Biochemist: The target is the head-tail adaptor protein: MIISRLNNRITFFSLAPSVNDDGVPIENVRTDEYSCWAEIAKSTNKEFKEVTKETTDFYIRYRQNKLVDQIWKIDFDGRIYEIVQVEEDFLNHDLTKIKGVLVK

The starting minibinder is: MKLEEYYEELRKYAEGKSPSKRERFEERLEEFKRVLKELRKQEPTKETYNIALDAFEDFYDEIVKLVGKEPTDKLLSKEMLMTVLEFISNR

A model of the two together, with the target as the first chain:
């Protein structure tokens, strides 16, 4: 059963520019877009000297009305990932594969 | 824990919220229950499980907005999801 493999909760979120009452730019505003269960698998680092650029594969259940936007970020237990690739399973409606790079 | 117990525990968190949020909570809960009841009338298949999973996630999204992430993660757990799947399979 596919759900037995999806053991981790993740949150997709977006960041938007914001300004104060005087129109001065302030910190970006986080909006949580979507949460779901995921299978998480680490990928091999691309180069020895780039240890901090860990690449992680997230597998989530495909949902036609909940497509993942590549400009979103992933929060997994406080670890923040930038999305670099989204492979939606439009043919089989099985698992969406998302490749993320740890940034925080 | 039975589904009704999960629902009652969730309701406790909603009771401290505004009247509009309490009303919204009950609407979302009844819709979720309605979906599960309909699925229980059918033979368990990959499709019925996927509909239940969709309904669970839609419910999660609404409850997070109403009572916050921490209570929602505590109660709308993987364990509750397994209880949902057992319920719709007539177990």
């Amino acid at each position: 059963m596919i759900i037995s493999r999806l053991n981790n909760r993740i949150t997709f979120f977006s960041l938007a520019p914001s300004v104060n009452d005087d129109g001065v730019p302030i910190e970006n505003v986080r909006t949580d877009e979507y949460s779901c269960w995921a299978e998480i698998a680490k990928s091999t680092n691309k180069e020895f000297k780039e240890v901090t650029k860990e690449t992680t594969d997230f597998y989530i259940r495909y949902r036609q009305n909940k497509l993942v936007d590549q400009i979103w970020k992933i929060d997994f237990d406080g670890r923040i990932y930038e999305i670099v690739q989204v492979e939606e399973d439009f043919l089989n409606h099985d698992l969406t594969k998302i490749k993320g790079v740890l940034v925080k | 824990m039975k589904l009704e117990e999960y629902y009652e525990e969730l309701r406790k968190y909603a009771e401290g919220k505004s009247p509009s949020k309490r009303e919204r909570f009950e609407e979302r809960l009844e819709e979720f229950k309605r979906v599960l009841k309909e699925l229980r009338k059918q033979e368990p298949t990959k499709e019925t499980y996927n509909i239940a999973l969709d309904a669970f996630e839609d419910f999660y999204d609404e409850i997070v907005k109403l009572v916050g992430k921490e209570p929602t993660d505590k109660l709308l757990s993987k364990e509750m999801l397994m209880t949902v799947l057992e319920f719709i399979s007539n177990r």

Structural biologist: Every structure and binding effect here is inferred by computation, not observed in an experiment.

Biochemist: If Asp54Glu/Tyr60Gln were the only difference from the starting binder, would binding stay the same?

Structural biologist: No, it is predicted to fall sharply. In the binder's third helix, Asp54 forms salt bridges with target Arg61 and Arg63, while Tyr60 rests against target Arg9 and Ser35. Glutamate keeps the charge but reaches farther, and glutamine lacks the ring. The variant has no reliable placement, and either change could be responsible.

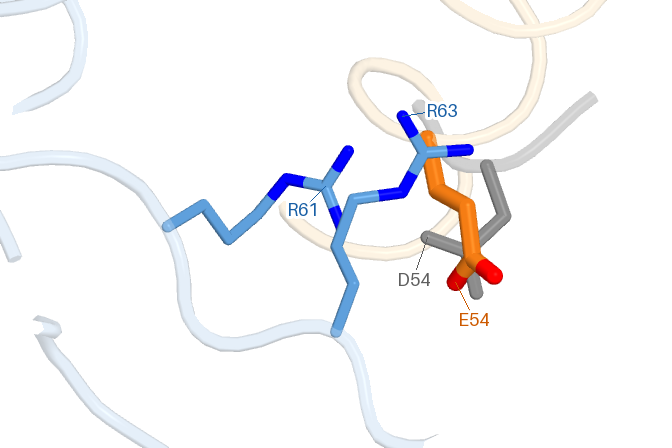
Asp54Glu is shown near target Arg61 and Arg63, with the old side chain gray, the new one orange and target residues blue. Dashes in these pictures mark polar contacts in a single prediction; a bond that most other predictions lack is treated as absent in the text.

Biochemist: Could Tyr60Gly/Ser77Asp cost the binder some of its grip?

Structural biologist: Yes, the modelled grip loosens greatly. Glycine removes the ring and tends to destabilize helices, while aspartate puts charge on a binder loop that only grazes target Trp37. No dependable complex emerges to separate those effects.

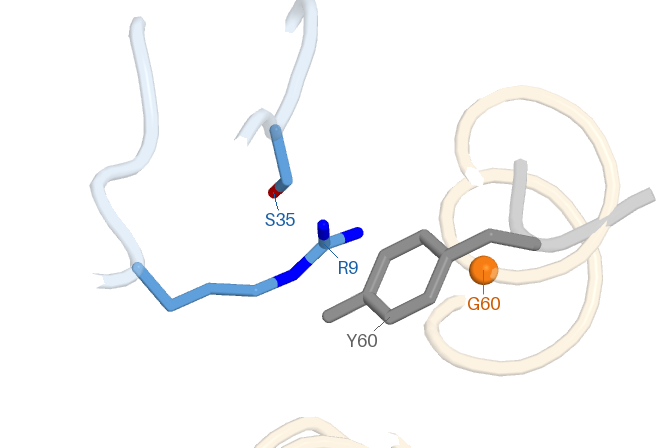
Tyr60Gly is shown with target Arg9 and Ser35.

Biochemist: Does Tyr60Gly/Asp61Asn/Ser77Met/Lys78Pro bind more tightly than the current lead?

Structural biologist: No, predicted binding is weaker. Binder Gly60 hardly reaches target Arg9. Binder Asn61 gives up a salt bridge to target Lys66 and hydrogen-bonds to the backbone of target Ser35. Met77 and Pro78 both lean on target Trp37, but Lys78's hydrogen bonds to target Ile3, Leu6 and Asn7 disappear. The new contacts apparently fall short of repaying the losses.

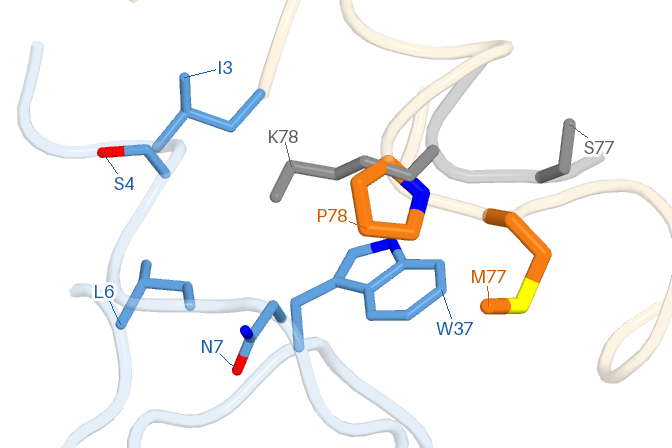
Lys78Pro and Ser77Met are shown with target Ile3, Leu6, Asn7 and Trp37.

Biochemist: I'm worried Asp54His might wreck binding. Should I be?

Structural biologist: Yes, binding is predicted to worsen severely. Histidine is bulkier and mostly neutral, so it cannot reproduce aspartate's salt bridges to target Arg61 and Arg63. This change alone leaves the binder without a credible position, suggesting that the short acid is an anchor.

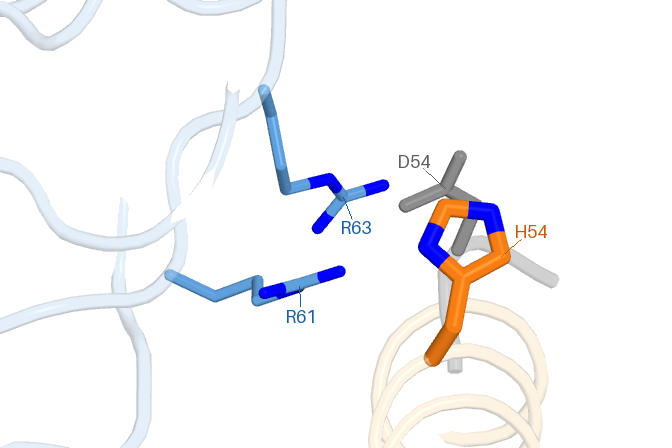
Asp54His is shown beside target Arg61 and Arg63.

Biochemist: Does Glu23Lys/Glu27Lys/Tyr60Gly/Lys78Pro undermine what the current lead does well?

Structural biologist: Yes, badly, according to the prediction, which finds no convincing complex. Glu23 and Glu27, in the binder's second helix, have no lasting target contact, but lysines there make the binder more positive, which may disfavor an arginine-rich site. The Tyr60 ring and Lys78 hydrogen bonds are also removed.

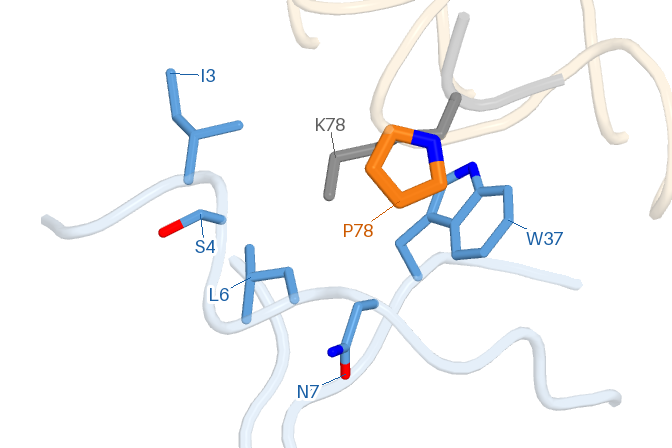
Lys78Pro is shown with target Ile3, Leu6, Asn7 and Trp37.

Biochemist: Does Asp58Asn/Lys78Glu weaken binding?

Structural biologist: Yes, the computed loss is large. Asparagine neutralizes the third-helix acid that pairs with target Arg63. In the fifth helix, glutamate cannot donate the hydrogen bonds that lysine offers the target backbone. With the docking now uncertain, I can't apportion the damage.

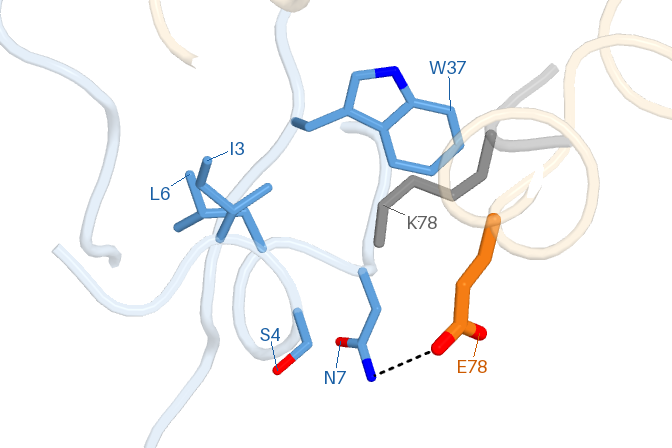
Lys78Glu is shown near target Ile3, Leu6, Asn7 and Trp37.

Biochemist: With Leu53Glu/Asp61Lys as the only difference, would binding hold steady?

Structural biologist: No, it is expected to drop steeply. Binder Leu53 nestles against target Ile3 and Arg61, where a charge may be costly to bury. Lysine at binder position 61 could repel target Lys66, the aspartate's former partner. Both are inferences, since no trustworthy arrangement results.

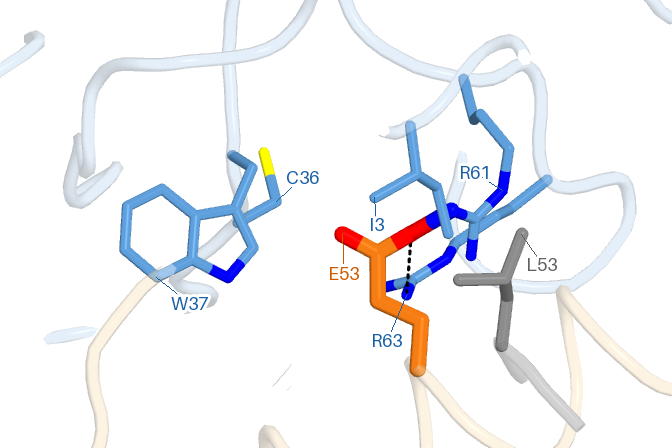
Leu53Glu is shown with target Ile3, Trp37, Arg61 and Arg63.

Biochemist: Could Glu57Gly loosen the binder's grip?

Structural biologist: Yes, the predicted grip is far looser, with no well-defined complex. Glu57, in the binder's third helix, pairs with target Arg9 and lies against target Trp37. Glycine offers neither charge nor side-chain surface and may soften the helix. As a lone change, it marks this position as another likely anchor.

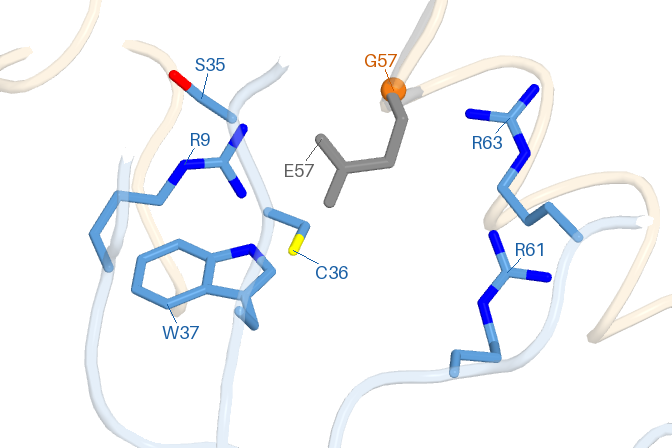
Glu57Gly, laid onto the earlier design's pose, is shown with target Arg9 and Trp37.

Biochemist: Does the Asp54Phe/Asp58Glu variant hold the target more tightly?

Structural biologist: No, modelled binding is much weaker, and its placement is unresolved. Phenylalanine replaces the acid serving target Arg61 and Arg63 with a large neutral ring. Glu58 keeps its charge but may reach Arg63 differently. I suspect position 54, given the histidine result.

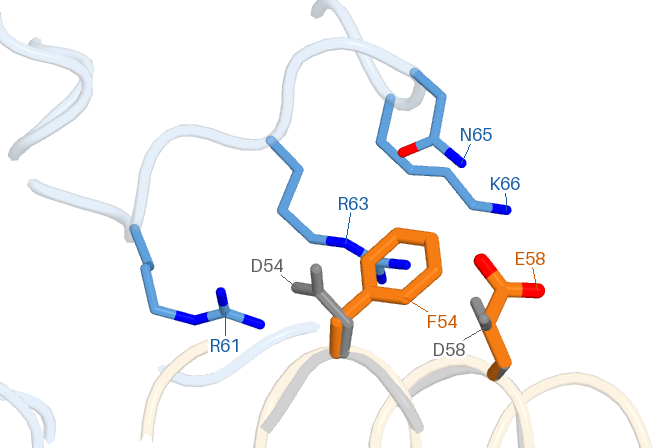
Asp54Phe and Asp58Glu, overlaid on the earlier design's pose, are shown with target Arg61, Arg63 and Lys66.

Biochemist: Should I worry that Leu76Met might spoil binding?

Structural biologist: No, it is predicted to enhance binding, and this variant becomes the current lead. The residue sits in the loop before the binder's fifth helix and only brushes target Trp37, before and after. Flexible methionine might settle the loop, but the contacts don't explain the gain.

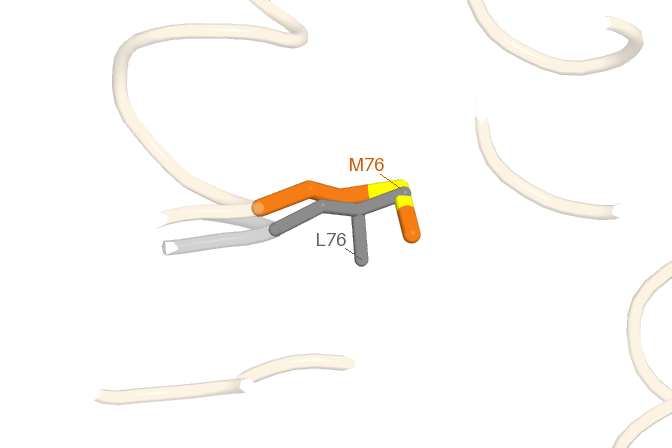
Leu76Met is shown with no target residue close enough to be drawn.

Biochemist: Does Glu57Ala/Asp58Asn undercut the current lead?

Structural biologist: Yes, predicted binding suffers heavily, and no reliable docking remains. These neighboring binder acids pair with target Arg9 and Arg63, respectively, and both replacements are neutral. Alanine suits helices, so lost charge pairing is a plausible common thread with Glu57Gly, though the second change clouds that comparison.

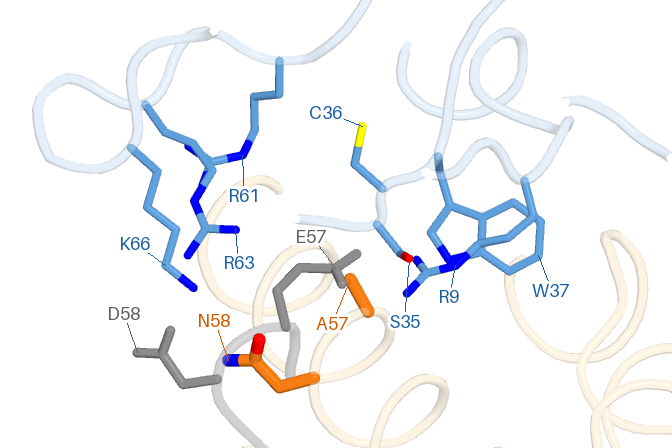
Glu57Ala and Asp58Asn are shown with target Arg9, Trp37 and Arg63.

Biochemist: Is binding weakened by Asn50Asp/Lys69Ala?

Structural biologist: Yes, greatly, in the prediction. Lys69, in the binder's fourth helix, touches and hydrogen-bonds to target Thr11, which alanine is too short to mimic. Binder Asn50 just skims target Arg61, where an acid might seem welcome. Still, the complex is too uncertain to show which change hurts.

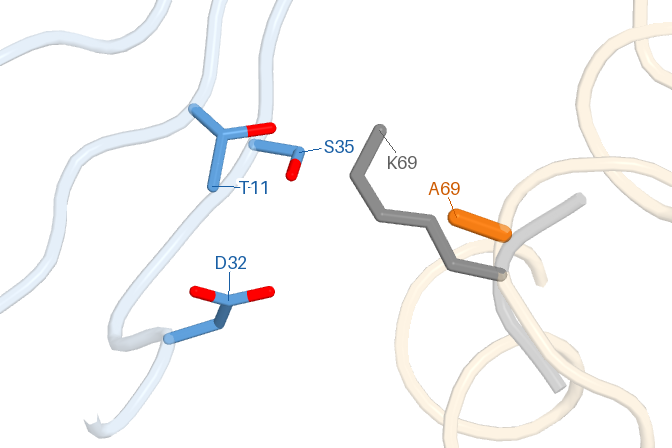
Lys69Ala is shown near target Thr11, Asp32 and Ser35.

Biochemist: If only Tyr49His/Leu53Gln/Asp58Arg/Asp61Glu differed from the current lead, would binding be unchanged?

Structural biologist: No, the computed decrease is large, with no clear binding mode. All lie in the binder's third helix. His49 and Gln53 offer less hydrophobic surface to target Met1 and Ile3, Arg58 could repel target Arg63, and Glu61 lengthens the acid facing target Lys66. None is tested separately.

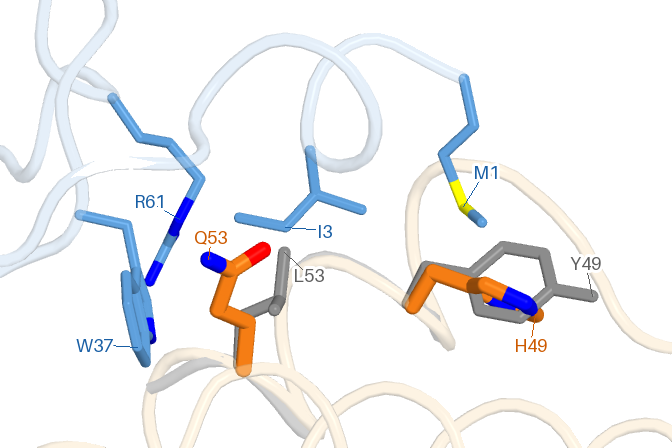
Leu53Gln and Tyr49His, laid onto the earlier design's pose, are shown with target Met1, Ile3 and Arg61.

Biochemist: Could Asp73Asn cost the binder any grip?

Structural biologist: Yes, the modelled grip loosens. This fourth-helix position is at the fringe of target Arg9 with either side chain. Removing its charge may weaken a longer-range attraction, and binder Lys69 now lies near the like-charged target Arg30. Leu76Met remains the only change retained.

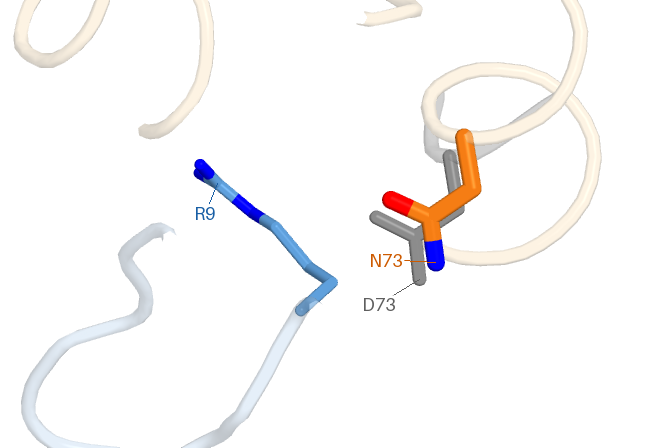
Asp73Asn is shown beside target Arg9.

Biochemist: Does Asp61Asn/Val64Met/Lys78Pro/Leu81Met bind more tightly than the current lead?

Structural biologist: Yes, it is predicted to bind more tightly, and the whole set carries forward. Binder Asn61 exchanges the salt bridge to target Lys66 for a hydrogen bond to target Ser35's backbone. Pro78 sheds lysine's hydrogen bonds but fits against target Asn7 and Trp37, and proline often suits the start of a helix. Met81 keeps leucine's contact with target Ile3 and Trp37, while Met64 makes no persistent contact.

Elsewhere, binder Lys46 and Asn50 gain hydrogen bonds to target Asn92 and Arg61, respectively, and binder Tyr60 leaves target Ser35. No single change can claim the credit. Asn61 and Pro78 also appear in the third round, so the accompanying residues evidently matter, perhaps including Tyr60.

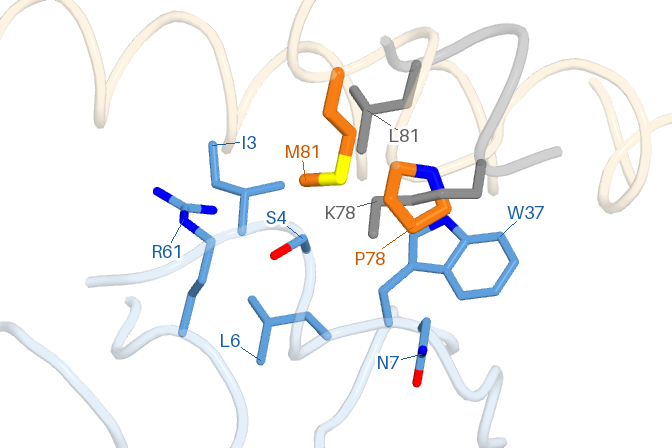
Lys78Pro and Leu81Met are shown with target Ile3, Leu6, Asn7 and Trp37.

Biochemist: I'm uneasy about Thr48Ile/Tyr60Gly/Ser77Pro/Met81Pro. Should I be?

Structural biologist: Yes, binding is expected to be much worse. Gly60 loses touch with target Arg9. Pro81 keeps target Trp37 but loses Ile3, and may distort the binder's fifth helix. Ile48 stays clear of the target, and Pro77, like serine, scarcely meets Trp37. Binder Met76 moves against Trp37, but binder Lys46 loses its links to target Asn92 and Asp94, hinting at a wider shift.

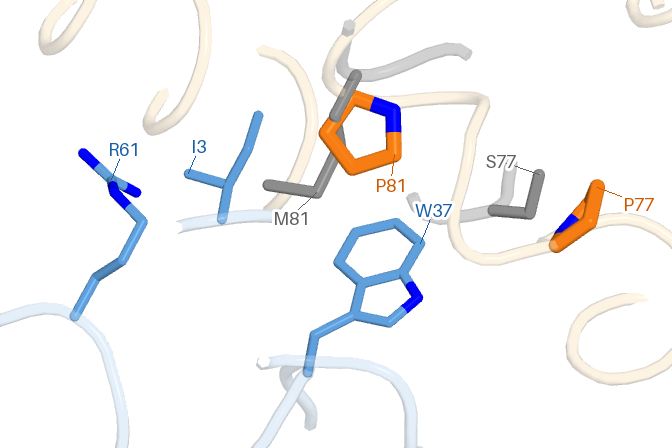
Met81Pro and Ser77Pro are shown with target Ile3, Trp37 and Arg61.

Biochemist: Does Phe56Ile/Tyr60Glu/Lys69Trp/Asp73Ala erode the current lead's strengths?

Structural biologist: Yes, severely, as modelled. Glu60 forms a salt bridge with target Arg9, but binder Glu57 loses its own and turns to target Arg61, while binder Asn50 loses a hydrogen bond to that residue. Ile56 no longer grazes target Trp37, and Trp69 and Ala73 both lose contact with Arg9. The new salt bridge may simply displace an existing one.

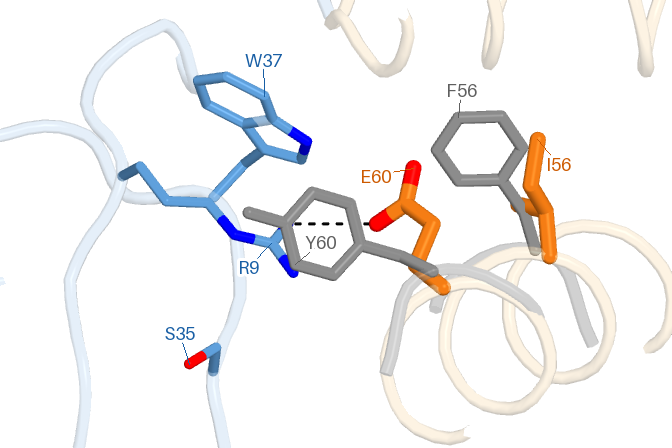
Tyr60Glu and Phe56Ile are shown with target Arg9, Ser35 and Trp37.

Biochemist: Does Asp73Asn/Ser77Pro weaken binding?

Structural biologist: No, predicted binding strengthens, and both changes join the current lead. Asn73 eases away from target Arg9, touching it and Trp37 only lightly, and Pro77 remains marginal. The gains lie elsewhere: binder Tyr60, Met64 and Met81 settle against target Trp37, Ser35 and Leu6, respectively, although binder Met76 loses a backbone hydrogen bond to Trp37.

Proline may stiffen the loop helpfully. But Asp73Asn alone scores against an earlier lead as a loss, and Ser77Pro appears in another unfavorable set, so any benefit seems to depend on context.

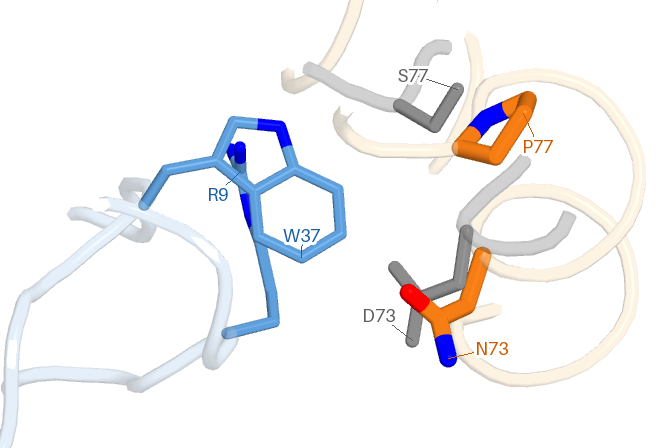
Asp73Asn and Ser77Pro are shown near target Arg9 and Trp37.

Biochemist: If Asp54Tyr/Asn61Leu/Met64Gln/Pro78Phe were the only difference, would binding remain the same?

Structural biologist: No, it is predicted to fall a long way, with no dependable placement. Tyr54 removes the acid facing target Arg61 and Arg63. Leu61's side chain cannot hydrogen-bond to target Ser35, Gln64 makes that neighborhood more polar, and Phe78 may crowd target Asn7 and Trp37. Earlier rounds make position 54 a strong suspect.

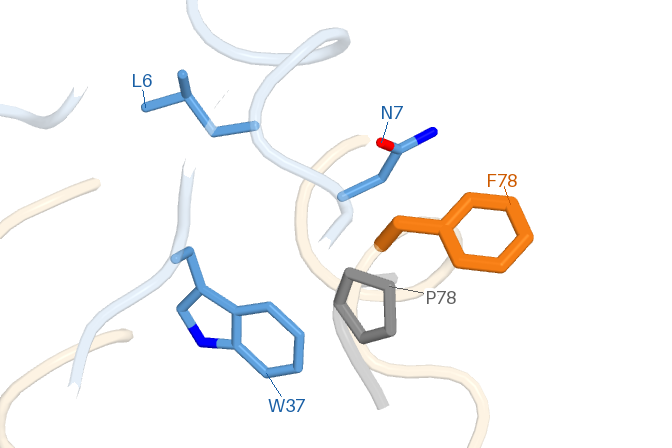
Pro78Phe is shown with target Leu6, Asn7 and Trp37.

Biochemist: Which design comes out best overall?

Structural biologist: The one carrying Asp61Asn/Val64Met/Asp73Asn/Leu76Met/Ser77Pro/Lys78Pro/Leu81Met, with a confidently modelled interface and far better predicted binding than the start: MKLEEYYEELRKYAEGKSPSKRERFEERLEEFKRVLKELRKQEPTKETYNIALDAFEDFYNEIMKLVGKEPTNKLMPPEMMMTVLEFISNR

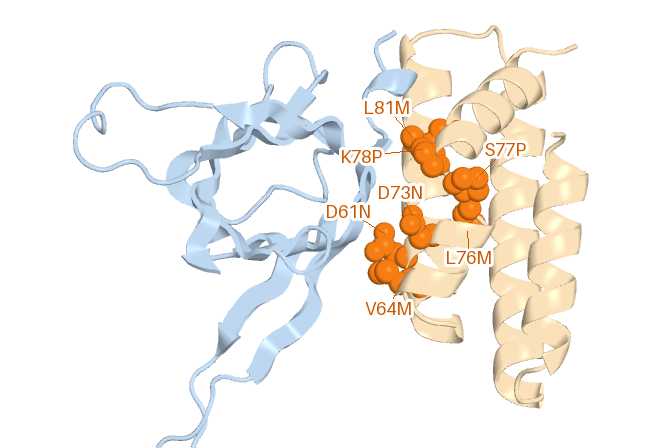
The whole final complex is shown with the target pale blue, the binder pale orange and side chains that differ from the start as orange spheres.

Biochemist: So what does this target want from a binder?

Structural biologist: The predictions favor an acidic third helix facing the target's arginines: Asp54 for Arg61 and Arg63, Glu57 for Arg9, and Asp58 for Arg63. The evidence is strongest for Asp54 and Glu57, where lone changes are very costly.

Around that core, they favor nonpolar surface: binder Leu53 against target Arg61, the Tyr60 ring against target Arg9 and Trp37, compact Pro78 against target Asn7 and Trp37, and methionines at 64, 81 and 82 against target Ser35, Leu6 and Ile3, respectively. Binder Lys46, Asn50 and Asn61 supply hydrogen bonds to target Asn92, Arg61 and Ser35. Met76 helps for reasons the contacts leave open.

They disfavor neutralizing or reversing the core acids, enlarging Asp54, making Leu53 polar, replacing Tyr60 and putting proline at 81, though most of those warnings come from combined changes.